Binder variants against a glyoxalase-like domain protein

Target, glyoxalase-like domain protein: MTILKTYARLWADDLDRALPLLEQLTGEQPHLRVTFHAVGLGAIGDFLVIAGPAEERAKYSHASATVVVDDLDALQATLESADATINTPATDGPTGRFLYARHADGAGVEYVEWNAELVRRLIHA

Starting minibinder: MTFLEKILEVAYENYPEAIASLEKTGKLYVEFSPEQKDGGDTSVEIPYTKEEFLAYYEKRKAEQ

Here is the predicted structure of the unmutated complex.
Amino acid sequence: MTILKTYARLWADDLDRALPLLEQLTGEQPHLRVTFHAVGLGAIGDFLVIAGPAEERAKYSHASATVVVDDLDALQATLESADATINTPATDGPTGRFLYARHADGAGVEYVEWNAELVRRLIHA
Amino acid sequence: MTFLEKILEVAYENYPEAIASLEKTGKLYVEFSPEQKDGGDTSVEIPYTKEEFLAYYEKRKAEQ
């Protein structure tokens, strides 16, 4: 099991208004934009912007990071052996399977599994 | 079926919209149907070149 990418989550009212600063700071364009339910998601550099009405984006505020792994089942076994709680079990999402976990220390994290081709296309060395 | 395979399948079925997005933005944009089993995604925009897509399109068309 390998961590392939870690995104710090950021919260915003509007994705298009939030992105210009991140484009300037990272020197990059967003490598993924998704509309998902009532929120827009924008991945840029090591940031994942979750934008939308405050009530809607608050549904995701329990996790501070999204971590991409190559083996979600192995990741889950490691988390459980370290006394983490799996709050949302492994579920099929748009980009791959994901889960939400709370570490023993209280940290909330989304873990998602991407295949190698998606990693190559979305994550640059 | 991978995420990219799903995107390419939708783009193939909606060629005029896919080409328009590549020409306008340099990225591949697709819309999934609301309430699809894909977890409610309604749109996705990813890096992809017009050249890559046209190569995919001609190959896929020839296989049908």
């Amino acid at each position: 099991m390998t961590i392939l990418k870690t995104y710090a989550r950021l919260w915003a009212d509007d994705l298009d208004r939030a992105l210009p600063l991140l484009e300037q700071l990272t020197g990059e364009q967003p490598h993924l934009r998704v509309t998902f339910h009532a929120v827009g998601l924008g991945a840029i550099g090591d940031f994942l912007v979750i934008a939308g009405p405050a009530e809607e984006r608050a549904k995701y505020s329990h996790a501070s990071a999204t971590v991409v792994v190559d083996d979600l089942d192995a990741l889950q076994a490691t988390l459980e052996s370290a006394d983490a709680t799996i709050n949302t079990p492994a579920t099929d999402g748009p980009t791959g399977r994901f889960l939400y976990a709370r570490h023993a220390d209280g940290a909330g994290v989304e873990y998602v599994e991407w295949n190698a081709e998606l990693v190559r296309r979305l994550i640059h060395a | 079926m991978t995420f990219l395979e799903k995107i390419l399948e939708v783009a193939y079925e909606n060629y005029p919209e896919a080409i328009a997005s590549l020409e306008k933005t340099g990225k591949l944009y697709v819309e999934f149907s609301p309430e699809q089993k894909d977890g409610g995604d309604t749109s996705v925009e990813i890096p992809y070149t017009k050249e890559e897509f046209l190569a995919y399109y001609e190959k896929r068309k020839a296989e049908q």

All structures and outcomes here were computed from predicted complexes and their interfaces, rather than measured.

1. K37E had a positive outlook for predicted binding. This binder loop position made no consistent contact with the target as either lysine or glutamate, so the contacts did not explain the gain. Reversing the charge may have altered longer-range electrostatics or the loop's preferred shape. K37E was carried forward.

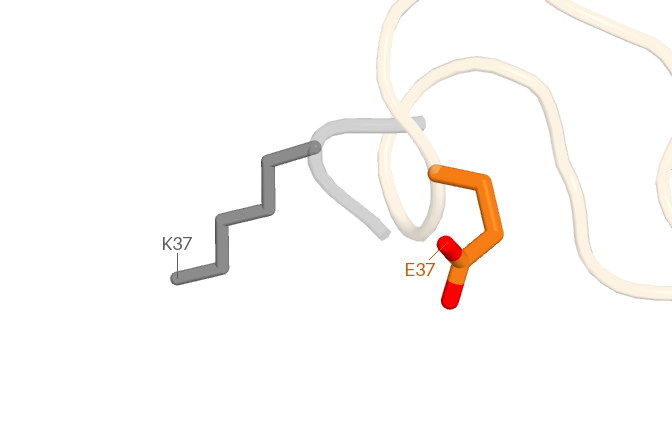
K37E, with the old side chain in gray and the new one in orange; target residues, blue in close-ups, are too distant to be drawn here. Dashes in these pictures mark polar contacts in a single prediction; only those that persist from model to model count as bonds in the text.

2. For S43E, predicted affinity was sharply down against the best design so far. S43, in the binder's second strand, had held target T35 through both a backbone-to-backbone hydrogen bond and a side-chain hydrogen bond. With glutamate there, the binder could not be placed reliably on the target. A short hydroxyl side chain can reach a threonine on the neighboring strand, and the longer, charged glutamate probably fitted that spacing poorly. Serine stayed.

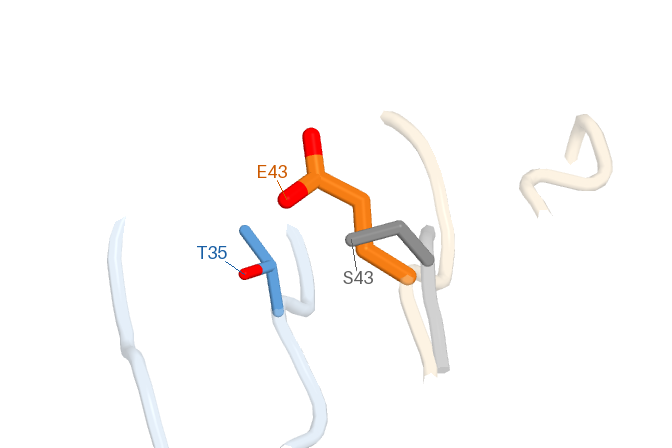
S43E on the binder, shown with target T35.

3. Under Y48I, the modelled interface became much weaker. Y48, in the loop after the binder's second strand, had rested against R121 in a target helix, whereas the isoleucine variant had no dependable binding arrangement. A flat aromatic ring gives arginine a broad surface to lie on, which a branched aliphatic side chain probably could not replace. The change was dropped.

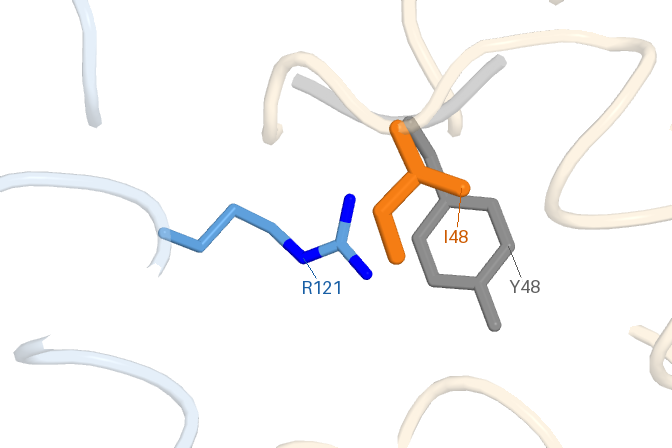
Y48I on the binder, shown with target R121.

4. Following I46H+P47R, the target was predicted to be bound far less well than by the best design so far. Binder I46, in the second strand, had leaned on target R121. The adjoining loop residue P47 had touched target L122 and hydrogen-bonded to R121 through its backbone. The variant's position on the target was uncertain. Putting polar and positive side chains beside a leucine and an arginine plausibly cost nonpolar packing and added repulsion, although the trial could not separate the two changes. Neither was kept.

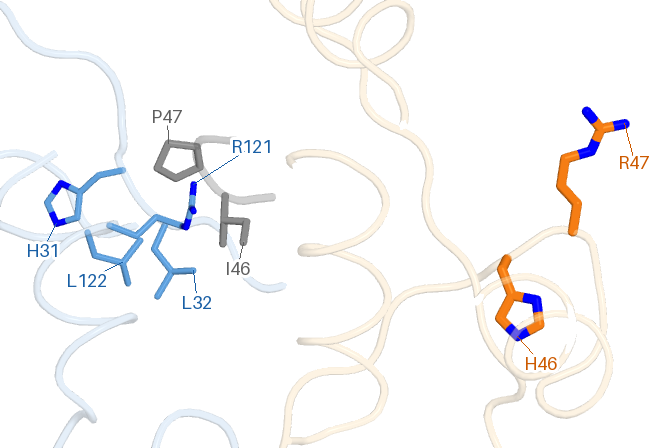
I46H+P47R, shown with target H31, L32, R121 and L122.

5. The binder received G39R+D41A, and the outcome for predicted binding was a large improvement. Loop residue G39 had made no lasting contact, but R39 lay along target D92, G93 and P94 and hydrogen-bonded to the G93 backbone. In the second strand, D41 had paired its backbone with target H37, while A41 sat against target P94. Binder G40 took over the H37 bond, T42 gained a backbone pairing with target T35, and D38 reached target P94. Some packing was lost, as binder F3, L4 and V44 left target L32, L118 and V34, respectively. Arginine may have suited the acidic D92, and alanine removed a negative charge from the same neighborhood. The extended strand pairing probably helped too, but neither change could be credited alone. Both were carried forward with K37E.

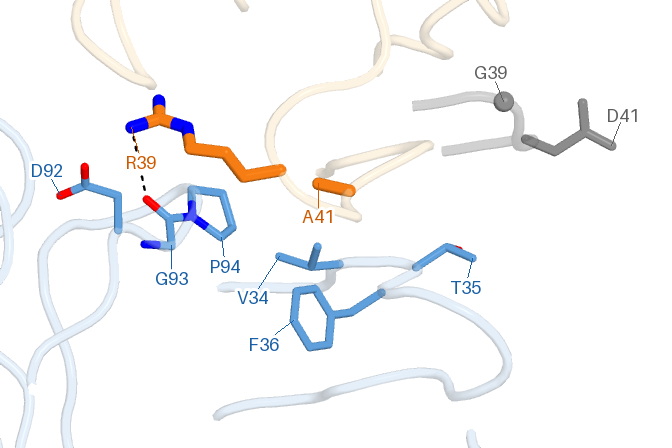
G39R+D41A, shown with target V34, T35, F36, D92, G93 and P94.

6. L4N+Y48R had a strongly negative outlook for computed binding. L4, in the binder's first helix, had contacted target E117, and binder Y48 had lain against target R121. No trustworthy complex emerged for the variant. Asparagine offered less nonpolar surface than leucine, and arginine at 48 would have set a positive charge next to another. Either could have been responsible, and both were discarded.

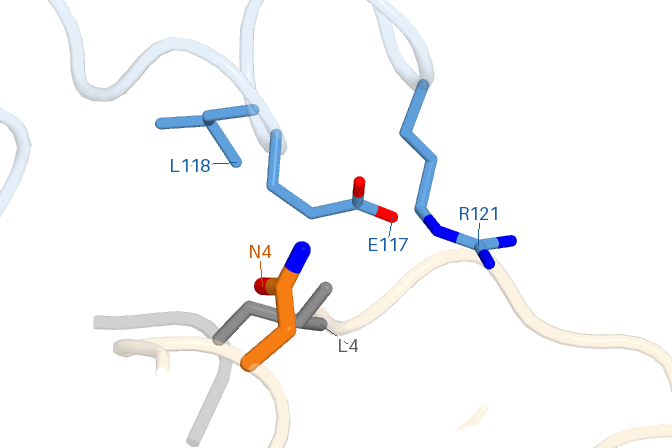
L4N on the binder, shown with target E117, L118 and R121.

7. For R39V+E45Y, predicted affinity fell steeply. Binder R39 had covered the target from D92 to P94, while E45, in the second strand, had paired with the backbone of target R33 and also packed against that residue. The variant's placement was too uncertain to assign new contacts. Valine lacks both the reach and the charge of arginine, and tyrosine added bulk to the paired strand, but this trial alone could not apportion the loss. The best design so far stood.

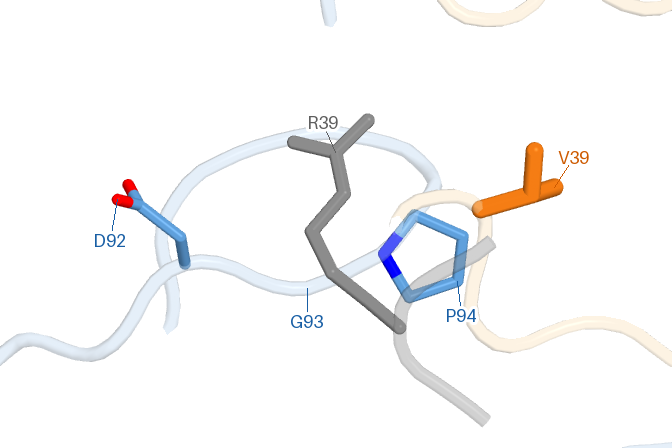
R39V on the binder, shown with target D92, G93 and P94.

8. Under Y48H, the predicted interface weakened greatly. Histidine formed a hydrogen bond to target R121 in place of tyrosine's packing. Elsewhere, binder K27 lost its hydrogen bond to the backbone of target P30, and binder P47 came away from target L122. Together with Y48I, this suggested that the larger aromatic face mattered, and that neither a hydrogen bond nor hydrophobicity alone could stand in for it. Tyrosine was retained.

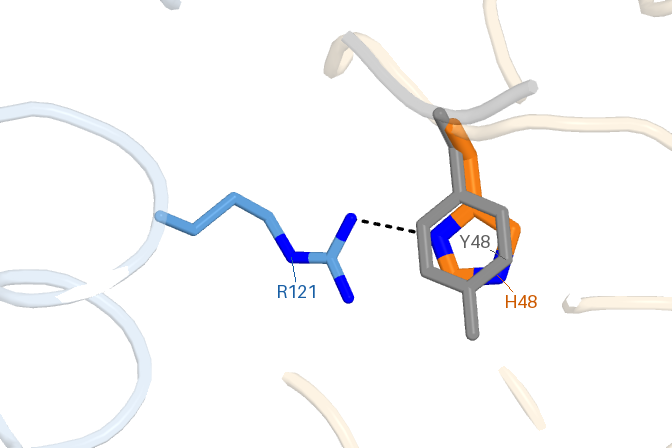
Y48H on the binder, shown with target R121.

9. The changes T2I+D38L brought a large decline in predicted binding. Both binder loop positions behaved much as before: residue 2 only grazed target N115, and residue 38 still met target P94. Binder V44 regained contact with target V34, but the backbone of binder P47 lost its hydrogen bond to target R121. That loss may have contributed, though the local contacts did not account for so large a drop. Neither change was kept.

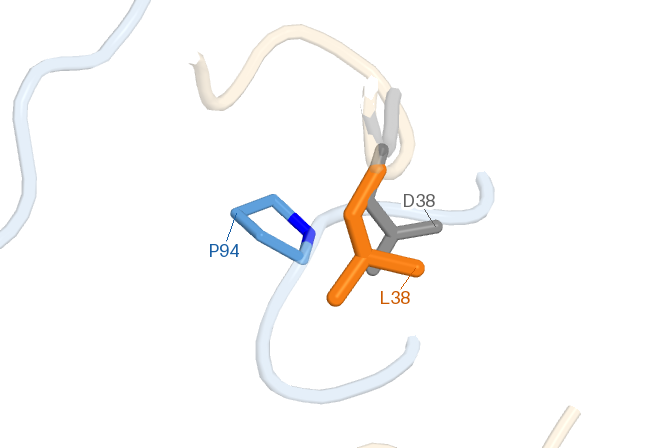
D38L on the binder, shown with target P94.

10. E45Y on its own had a very poor outlook for predicted binding. Where glutamate had supported backbone pairing and packing with target R33, tyrosine left the binding mode unresolved. This change was therefore sufficient for a large loss like that in trial 7, leaving the effect of R39V unknown. The ring may have been too bulky or rigid beside R33, so an aromatic residue next to an arginine was no general recipe. It was dropped.

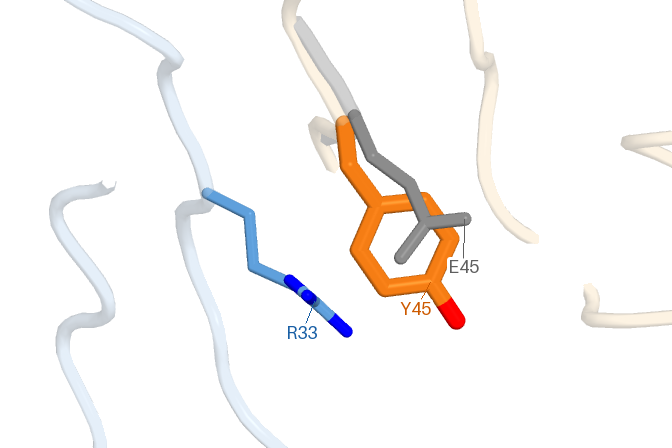
E45Y on the binder, shown with target R33.

11. For F3Q+G40W, computed affinity was down by a wide margin. F3, in the binder's first helix, had nestled against target P94 and T95, and binder G40 had made the backbone bond to target H37. The variant could not be positioned with any certainty. Glutamine removed a hydrophobic ring, while tryptophan may have crowded the loop or denied it a shape open to glycine. Their effects were not separable, and both were set aside.

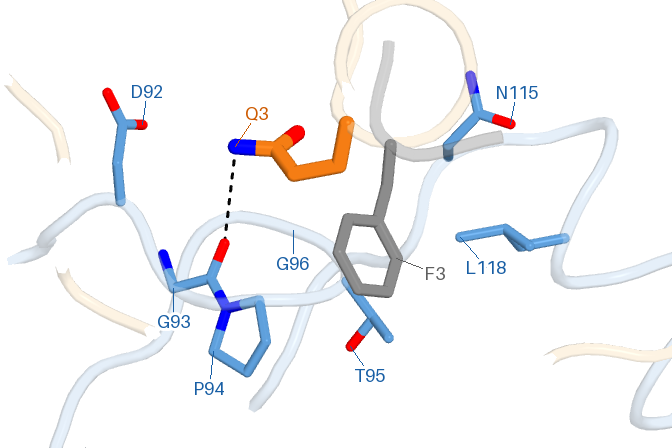
F3Q on the binder, shown with target D92 through G96, N115 and L118.

12. Under F3W, the modelled interface became far weaker. Instead of lying against target P94 and T95, tryptophan hydrogen-bonded to the P94 backbone and contacted target N115, E117 and L118. Meanwhile, binder D38 and R39 both lost their packing with P94. The larger ring apparently made its new contacts at the expense of the binder loop, a reason to look beyond the changed residue when judging a variant. Phenylalanine stayed.

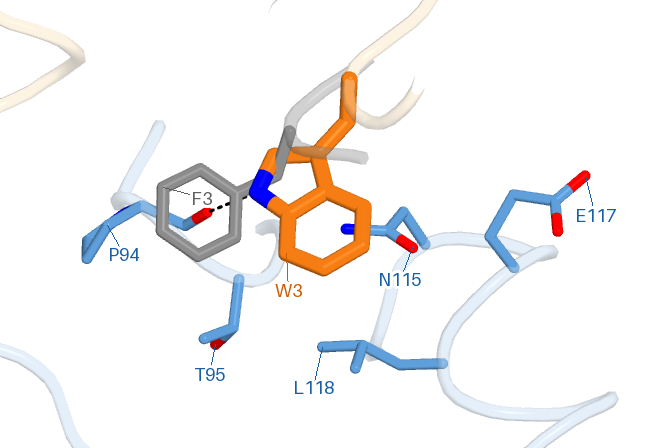
F3W on the binder, shown with target P94, T95, N115, E117 and L118.

13. Following T2S+S43W, the target was expected to be bound much more weakly than by the best design so far. Binder T2 had only brushed target N115, whereas S43 had bonded to target T35 through backbone and side chain. No reliable arrangement was obtained for the variant. Given S43E, losing the small serine was the likelier cause, although T2S was never tested alone. Both changes were rejected.

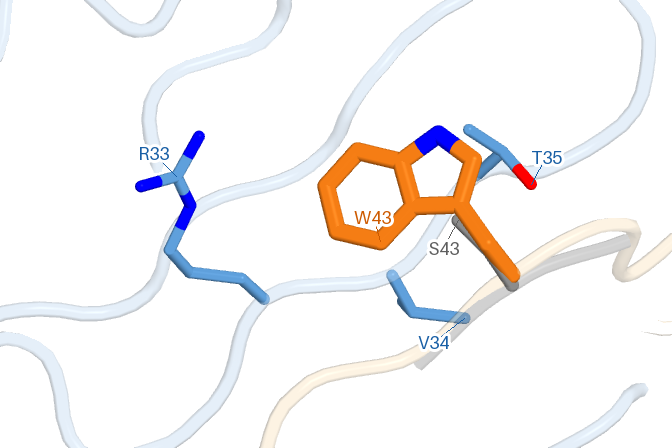
S43W on the binder, shown with target R33, V34 and T35.

14. The binder received D38F+E45Q, and predicted binding improved greatly. F38 kept the loop's contact with target P94, and Q45 preserved both the backbone bond and the packing with target R33. Binder F3 also gained target V34, while binder I46 settled against target L32 and R121. An aromatic face generally suits proline better than a carboxylate does, and may have offered something leucine lacked in trial 9, though that trial also included T2I. Glutamine kept glutamate's shape, suggesting that position 45 depended more on a slim polar side chain than on charge. Neither change was isolated, and both were carried forward.

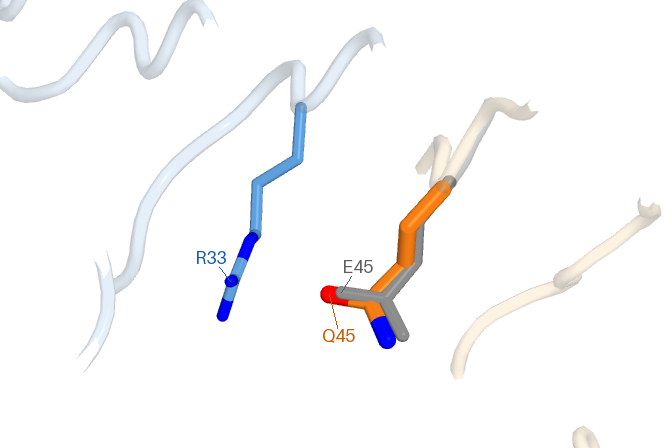
E45Q on the binder, shown with target R33.

15. P47A+Y48D had a negative outlook for predicted binding. A47 still touched target H31 and gained a backbone pairing with it, but lacked proline's contact with target L122 and backbone bond to target R121. D48 only skimmed target R121 and H124. Binder E52 gained packing with R121 as binder I46 lost it. A looser hold on the target helix probably caused the decline. It was milder than with Y48I or Y48H, perhaps because the new H31 bond partly compensated. The pair was not kept.

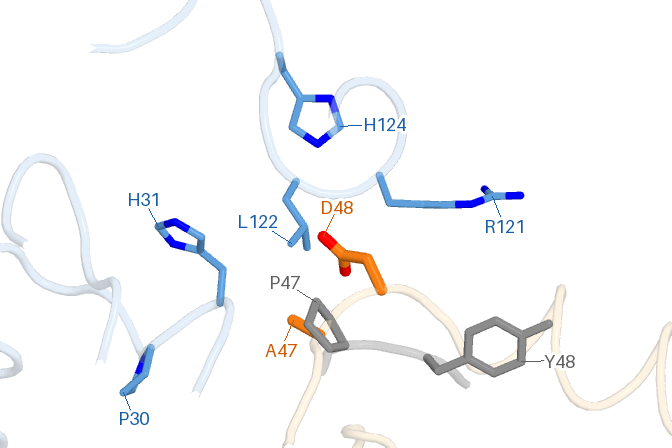
P47A+Y48D, shown with target P30, H31, R121, L122 and H124.

16. For L4Y+E5A, predicted affinity was down. In the binder's first helix, Y4 kept leucine's contact with target E117, added target L118 and hydrogen-bonded to target R121. Position 5 had no persistent contact before or after. Binder I46, however, lost its packing with target L32 and R121. Tyrosine may have competed with I46 for the arginine, though an indirect effect of E5A could not be excluded. Both changes were dropped.

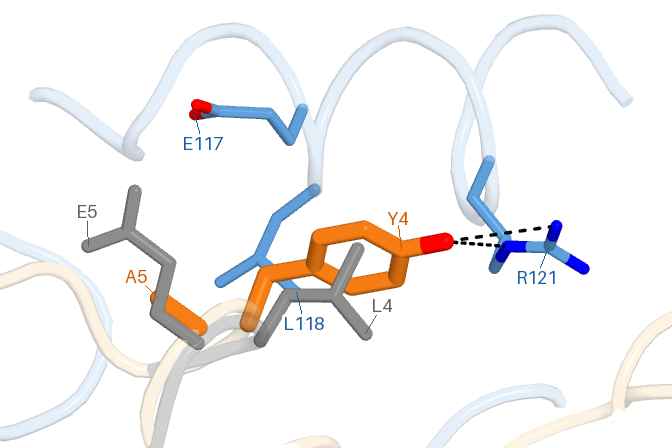
L4Y+E5A, shown with target E117, L118 and R121.

The best design overall came from trial 14. It carried K37E+D38F+G39R+D41A+E45Q and was predicted, with a confidently modelled interface, to bind far better than the start.

Final sequence: MTFLEKILEVAYENYPEAIASLEKTGKLYVEFSPEQEFRGATSVQIPYTKEEFLAYYEKRKAEQ

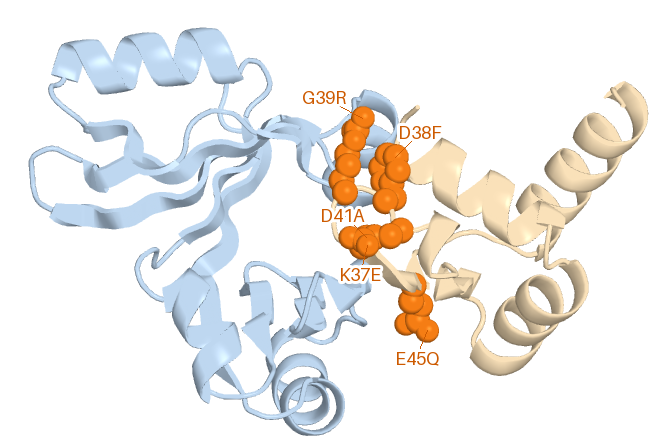
The whole final complex, with the target in pale blue, the binder in pale orange and the side chains that differ from the start as orange spheres.

The predictions favored a binder that paired its backbone along the target from R33 to H37, using binder G40, T42, S43 and Q45. Within that stretch they preferred a small hydroxyl side chain at 43, for target T35, and a slim polar one at 45, beside target R33. Around target P94, the favored set was aromatic F3 and F38, small A41, and a long, positive R39 reaching target D92. At the target helix, binder L4 met E117, nonpolar I46 and P47 covered L122, and R121 was held by packing from binder I46 and Y48, a backbone bond from P47 and a salt bridge from E52. Glutamate was preferred over lysine at binder position 37, despite making no stable contact.

The predictions disfavored glutamate at binder position 43, tyrosine at 45, tryptophan at 3 and every variant that replaced Y48. Bulk at 40 or 43 and replacements at 4, 46 and 47 also fared poorly, though only in paired changes. New hydrogen bonds to the target were not enough in variants that gave up existing packing around its P94 or R121.